# A nanobody against a Thermoprotei cysteine methyltransferase

Target, the cysteine methyltransferase from Thermoprotei: MGNFLKELVYTLIQLVPIGKVTTYGSIAKILNIHPRVVGRILAKNERLIEIPCHRVVRSSGEIGGYRGGSIEFKAKLLKLEGVRVHVKNGKFYVNKEDIVDLYVRLFGNSRRS

Starting nanobody, numbered sequentially along the chain: QVQLVESGGGLVQAGGSLRLSCGASGTITRILKMGWYRQASGKQRELVASITENGLATYADSVKGRFTISRDNAKNTVYLQMNSLKPEDTAVYYCKAVLIPGRRVGPYWGQGTQVTVSS

This is the structural model for those sequences.
């Protein structure tokens, strides 16, 4: 049922700490689904307090849509959380250093040790 | 390969307390979230409480202030302290975990434990 996938997406987003973001692509890679599917699930998020979907951005760092308000509101919320945001050509971007690759975090690179 | 084992259910008078435990065992790389759901007779299974690996706890409105979820990462165990129990809390309580047994992420369920609150 689709409820398993929604719960897995929500669980992964809950692991993103304040002051950081992740990407649709990294979640999608973990779950072996298309990033568009992640986006559709987040567009229906009715638990905005406990599921911080505002911490999910595009792989470029561009801040996209948010169920809890405008893109500008999402950008303000991220700034308040300590994420570095800049504007380029009328669009909001997060600093790459604030992006967590959840796939790497969970499965790790075991090159050394 | 993964098993969730619940304990601590039983019969208790209204106003009383119970503590549920759920231990996860088997081939487990990482536990992302554990929690409790309940299903009363004739009703849908509902979330009671959950806690993520980084300590984020979530509660159903009906149990806030009365129930507390906690975890012992060393034992792969989650607890539900249930205080001020009401007859409406009567249900089968299921442990659920979102974990990684290798390179798959998936939810797993326990068998359930009966909690009965008498008036």
């Amino acid at each position: 049922m689709g409820n398993f996938l929604k719960e897995l997406v929500y669980t992964l987003i809950q692991l993103v700490p304040i002051g950081k973001v992740t990407t649709y692509g990294s979640i999608a890679k973990i779950l072996n689904i298309h990033p568009r599917v992640v986006g559709r699930i987040l567009a229906k998020n009715e638990r905005l307090i406990e599921i911080p979907c505002h911490r999910v951005v595009r792989s470029s760092g561009e801040i996209g849509g948010y169920r809890g308000g405008s893109i500008e509101f999402k950008a303000k919320l991220l700034k308040l959380e300590g994420v570095r945001v800049h504007v380029k050509n009328g669009k909001f971007y997060v600093n790459k250093e604030d992006i967590v690759d959840l796939y790497v975090r969970l499965f790790g690179n075991s090159r050394r040790s | 390969q993964v098993q969730l084992v619940e304990s601590g259910g039983g019969l208790v008078q209204a106003g009383g307390s119970l503590r549920l435990s759920c231990g996860a065992s088997g081939t487990i790389t990482r536990i992302l979230k554990m929690g409790w759901y309940r299903q009363a007779s004739g009703k849908q299974r509902e979330l009671v409480a959950s806690i993520t690996e980084n300590g984020l706890a979530t509660y159903a409105d009906s149990v806030k202030g009365r129930f507390t979820i906690s975890r012992d990462n060393a034992k792969n165990t989650v607890y539900l302290q249930m205080n001020s129990l009401k007859p409406e809390d009567t249900a089968v309580y299921y442990c659920k975990a979102v974990l990684i047994p290798g390179r798959r992420v998936g939810p797993y369920w326990g068998q359930g434990t009966q909690v009965t609150v008498s008036s």

All structures and effects on binding described here are computed predictions, and none has been confirmed by experiment.

## CDR1 beside the target's Leu106

The first variant, with serine in place of Arg30 in the binder's CDR1, was predicted to bind more weakly than the starting design, which served as the reference. The arginine had hydrogen-bonded to the backbone of the target's Arg105, despite their like charges, and rested against its Leu106. Serine, probably too short to reach, made no lasting contact, and the binder's Leu32, Lys33 and Val98 each lost an interaction too.

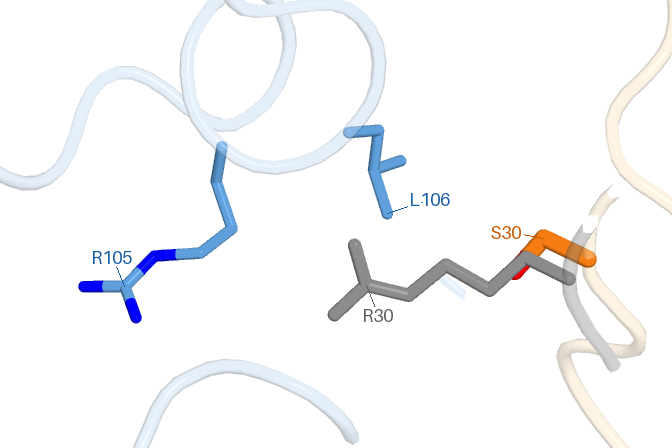
Serine (orange) in place of the binder's Arg30 (gray), with the target's Arg105 and Leu106 in blue. Only one of the repeated predictions is pictured each time, with dashes for its possible hydrogen bonds; some don't hold up in repeat predictions, and the text doesn't count them.

The variant with isoleucine in place of Leu32, also in CDR1, was expected to hold the target less tightly. Leucine had touched the target's Thr11, Leu15 and Leu106, whereas isoleucine kept only the first two. The binder's Lys33 also lost its hydrogen bond to the target's Gln14, and Val98 its contact with the target's Thr11. The two isomers are similarly hydrophobic, so shape presumably mattered.

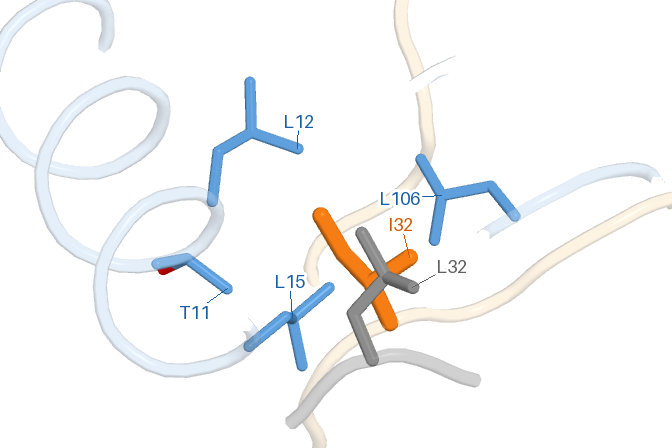
Isoleucine in place of the binder's Leu32, with the target's Thr11, Leu12, Leu15 and Leu106.

## The loops around the target's first helix

With isoleucine in place of Pro107 in the binder's CDR3, predicted binding improved over the reference. Proline had touched only the target's Phe4, while isoleucine also reached Glu7 and Leu8 on the same helix. A longer nonpolar side chain plausibly buried more of this partly hydrophobic surface. This variant became the reference.

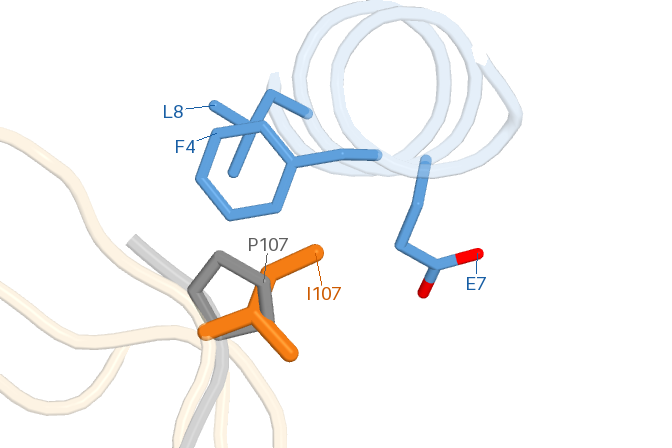
Isoleucine in place of the binder's Pro107, with the target's Phe4, Glu7 and Leu8.

Serine in place of Glu53, in CDR2, gave a modelled interface about as good as that of the reference. Glutamate had formed a salt bridge with the target's Arg105 and lain against its Leu15, which serine only grazed. The binder's Arg30 also lost its hydrogen bond to the target. In possible compensation, the binder's Asn54 settled against the target's Leu15 and hydrogen-bonded to the backbone of its Gln14. Glu53 was retained.

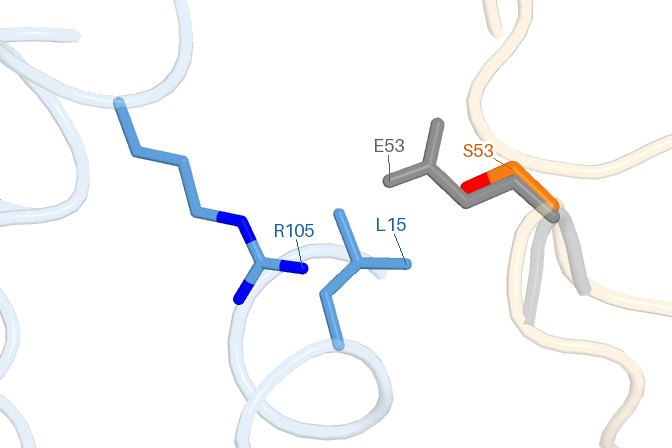
Serine in place of the binder's Glu53, with the target's Leu15 and Arg105.

Methionine in place of Leu32 was predicted to destabilize the complex severely. In the current reference, leucine touched only the target's Leu15, and methionine added Leu106. Elsewhere, however, the binder's Thr52 left the target's Gln14, and the binder's Arg103 left the target's Phe107. The longer side chain may have disturbed how the loops were seated, at a cost that the extra contact could not repay.

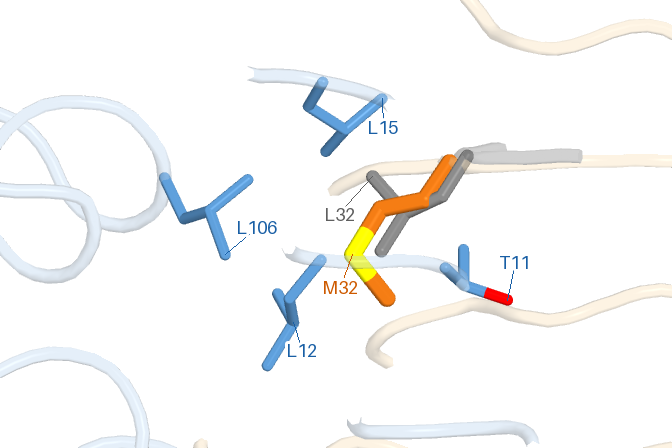
Methionine in place of the binder's Leu32, with the target's Thr11, Leu12, Leu15 and Leu106.

For arginine in place of Pro101, in CDR3, computed affinity went up. Neither residue made a persistent contact with the target, so the contacts did not explain the gain. Removing proline's backbone constraint might have let the loop settle differently, but that is conjecture. The variant, which also carried Ile107, became the reference.

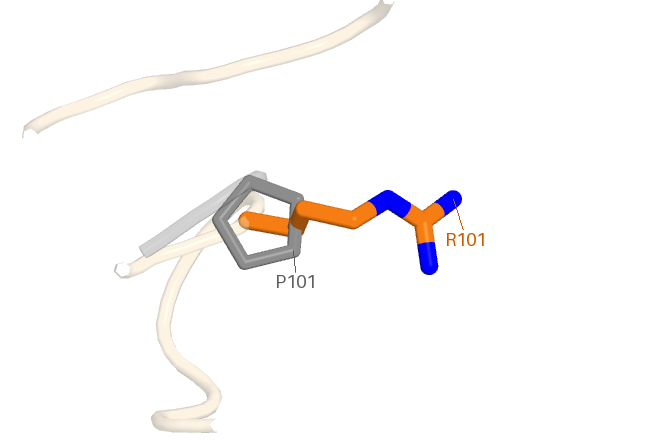
Arginine in place of the binder's Pro101, with no target residue near enough to be drawn.

Serine in place of Glu53, tried on this new reference, was predicted to bind about equally well. The salt bridge to the target's Arg105 again disappeared, and the binder's Asn54 again met the target's Leu15, which serine hardly touched. This time the binder's Arg30 shifted its hydrogen bond from the backbone of the target's Arg105 to that of Leu106. The salt bridge thus seemed dispensable, though with no gain the glutamate stayed.

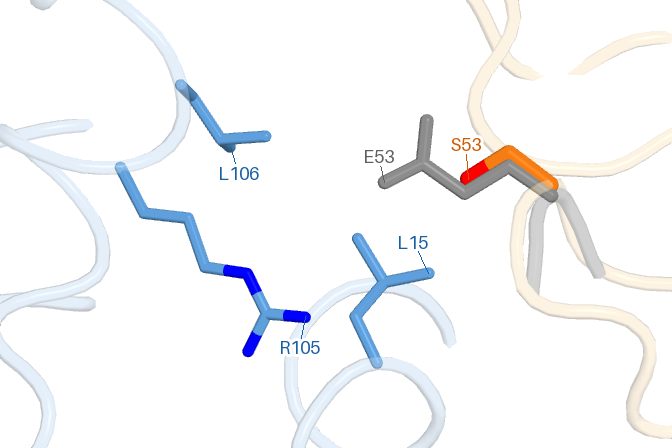
Serine in place of the binder's Glu53, with the target's Leu15, Arg105 and Leu106.

Aspartate in place of Thr29, in CDR1, left predicted binding essentially unchanged. Neither side chain engaged the target consistently, so the added negative charge apparently found no stable partner, and the replacement was not kept.

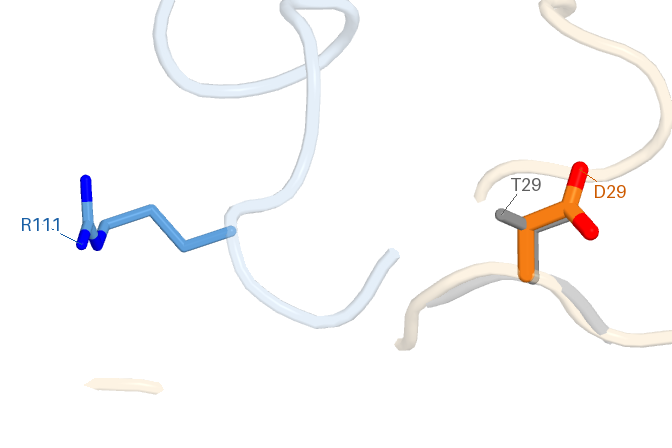
Aspartate in place of the binder's Thr29, with the target's Arg111.

With aspartate in place of Gly106 in the binder's CDR3, the modelled interface was about level with the reference. Both residues merely brushed the target's Phe4 and Leu8. A carboxylate has little to offer such nonpolar neighbours, and it probably stayed too peripheral to cost anything. Glycine remained.

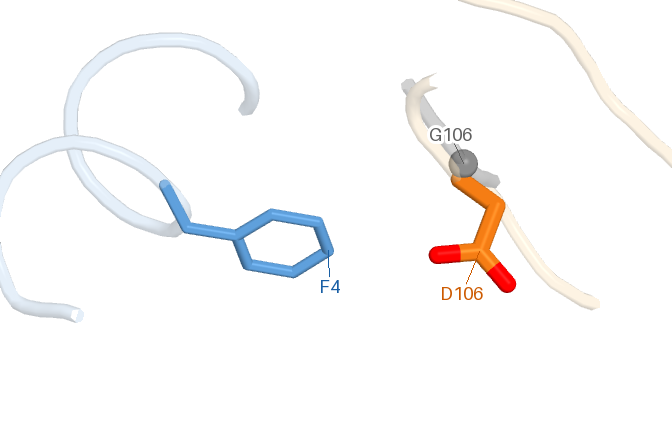
Aspartate in place of the binder's Gly106, with the target's Phe4.

## CDR1 and CDR3 across the target's helices

Tyrosine in place of Arg30 was expected to destabilize the complex. It preserved the contact with the target's Leu106 and removed the like-charge pairing with Arg105, but gave up the hydrogen bond to that residue's backbone. The binder's Leu32 gained a contact with the target's Leu106, while Thr58 lost one with the target's Glu50. Together with the serine result, this suggested that bulk could not substitute for arginine's long-reaching hydrogen-bond donor.

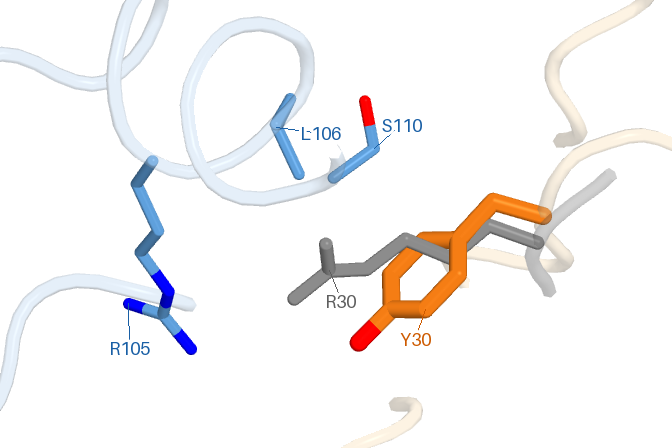
Tyrosine in place of the binder's Arg30, with the target's Arg105, Leu106 and Ser110.

For arginine in place of Lys33, in CDR1, predicted affinity fell sharply. Yet arginine reproduced lysine's interactions with the target: a salt bridge to Glu7, hydrogen bonds to Thr11 and Gln14, and packing against Thr11. The only loss, between the binder's Thr58 and the target's Glu50, hardly accounted for so large a drop. Perhaps the broad guanidinium group fitted poorly in a site suited to lysine's compact amine.

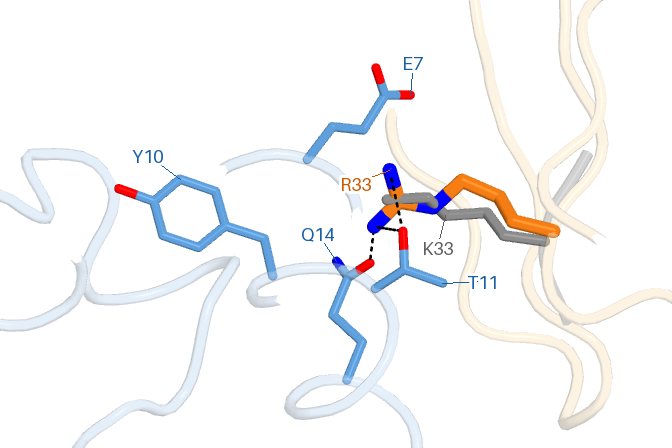
Arginine in place of the binder's Lys33, with the target's Glu7, Tyr10, Thr11 and Gln14.

All told, the variant with lysine in place of Arg103, in the binder's CDR3, was predicted to bind much like the reference. Arginine had hydrogen-bonded to the target's Tyr103 and leaned on its Phe107. Lysine kept only the Phe107 contact, which implied that the hydrogen bond contributed little. The reference stood.

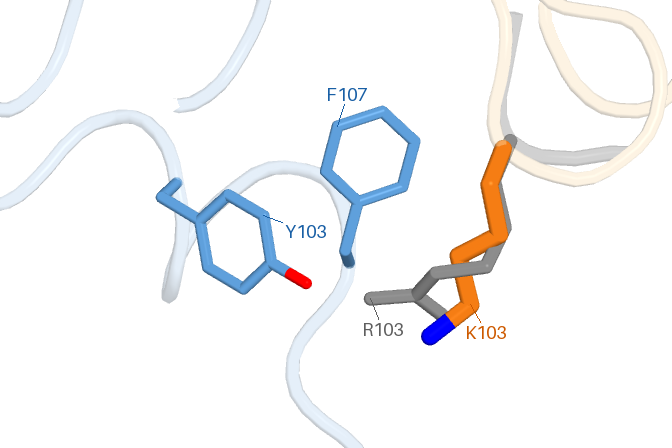
Lysine in place of the binder's Arg103, with the target's Tyr103 and Phe107.

Phenylalanine in place of Arg103 left computed binding about where it was. It lost the bond to the target's Tyr103 but kept Phe107 and reached Ser110, Arg111 and Arg112 in the target's tail, with a backbone hydrogen bond to Arg112. Meanwhile the binder's Glu53 lost its salt bridge. Contacts with a possibly mobile chain end may be worth little, and the replacement was not adopted.

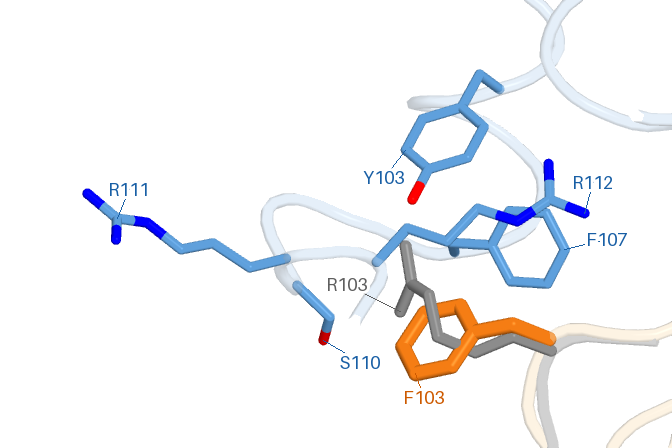
Phenylalanine in place of the binder's Arg103, with the target's Tyr103, Phe107, Ser110, Arg111 and Arg112.

Isoleucine in place of Arg30 gave a poorer modelled interface than the reference. It held neither arginine's hydrogen bond nor any other stable contact, although the binder's Leu32 picked up the target's Leu106. Small polar, aromatic and branched aliphatic side chains had now all fallen short here, and all had lost the bond to the target's backbone, making that a plausible common cause.

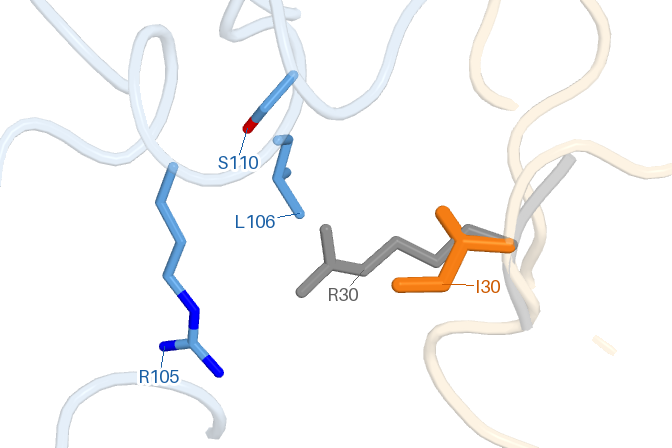
Isoleucine in place of the binder's Arg30, with the target's Arg105, Leu106 and Ser110.

Alanine in place of Leu32 was predicted to destabilize the complex greatly. Where leucine had sat against the target's Leu15, the methyl group only skimmed Thr11 and Leu15, probably leaving a hydrophobic gap. Since isoleucine and methionine had also fared worse, the site appeared to require both leucine's volume and its shape.

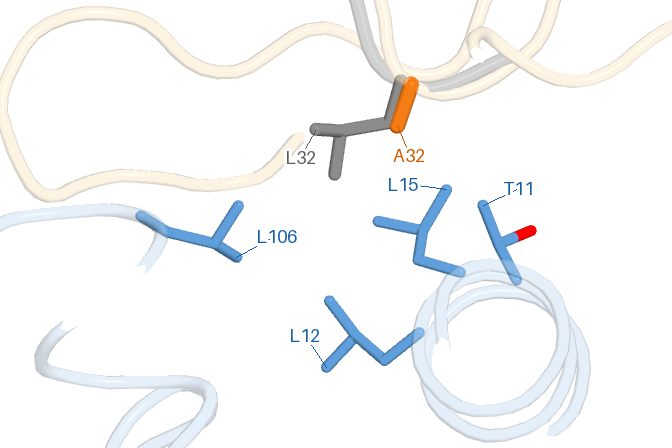
Alanine in place of the binder's Leu32, with the target's Thr11, Leu12, Leu15 and Leu106.

## CDR2 beside the target's Glu50

With leucine in place of Thr58, in CDR2, predicted affinity held steady. Both residues lay against Glu50 in a loop of the target. Threonine's hydroxyl seemed unnecessary, but a more hydrophobic side chain gained nothing beside this charged residue, so threonine stayed.

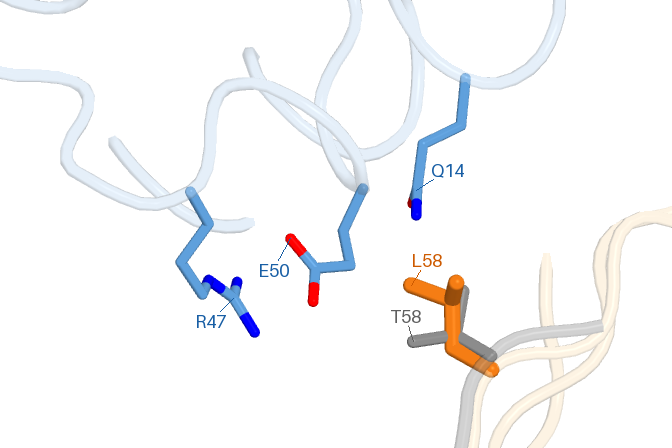
Leucine in place of the binder's Thr58, with the target's Gln14, Arg47 and Glu50.

The variant with phenylalanine in place of Thr58 was likewise expected to bind about as well as the reference. The ring kept the contact with the target's Glu50, while the binder's Leu56 parted from the target's Gln14. This position apparently tolerated bulk without rewarding it, and the reference was unchanged.

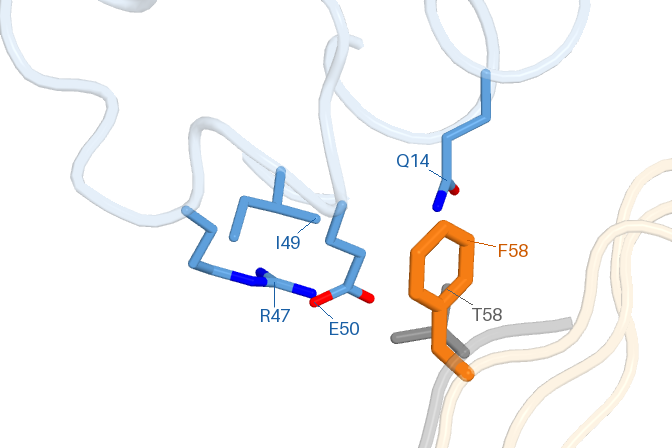
Phenylalanine in place of the binder's Thr58, with the target's Gln14, Arg47, Ile49 and Glu50.

## The interface as a whole

The best design carried isoleucine in place of Pro107 and arginine in place of Pro101, both in CDR3. Its interface was modelled with confidence, and it was predicted to bind far better than the starting nanobody.

Final nanobody: QVQLVESGGGLVQAGGSLRLSCGASGTITRILKMGWYRQASGKQRELVASITENGLATYADSVKGRFTISRDNAKNTVYLQMNSLKPEDTAVYYCKAVLIRGRRVGIYWGQGTQVTVSS

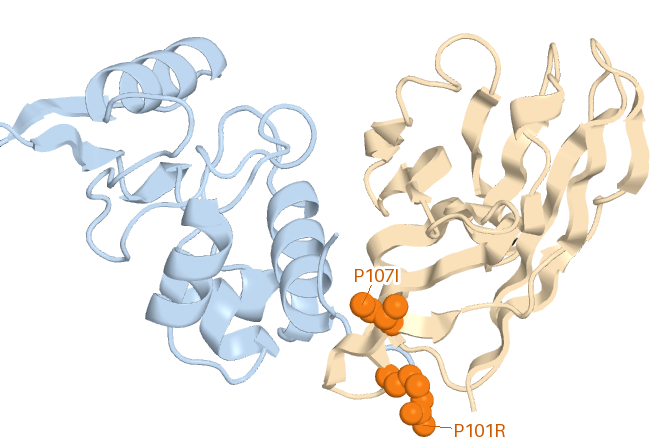
The final complex, with the target in pale blue, the binder in pale orange and the side chains that differ from the start as orange spheres.

The predictions favored a closely fitted CDR1: arginine at 30 to reach the backbone of the target's Arg105, leucine at 32 against its Leu15, and lysine at 33 for its Glu7, Thr11 and Gln14. They argued against every replacement tried at these positions, even conservative ones.

In the binder's CDR3, they favored a branched hydrophobic residue, isoleucine, at 107 to cover the target's Phe4, Glu7 and Leu8, and arginine over proline at 101, for reasons that remained unclear. The binder's Lys96, paired with the target's Glu7, and Ile100, against the target's Leu106 and Phe107, also formed part of the interface but were never varied.

Binder positions 29, 53, 58, 103 and 106 tolerated the replacements tried without a predicted gain. The models therefore favored preserving the CDR1 side chains and extending nonpolar coverage of the target's first helix over adding bulk or charge at the margins.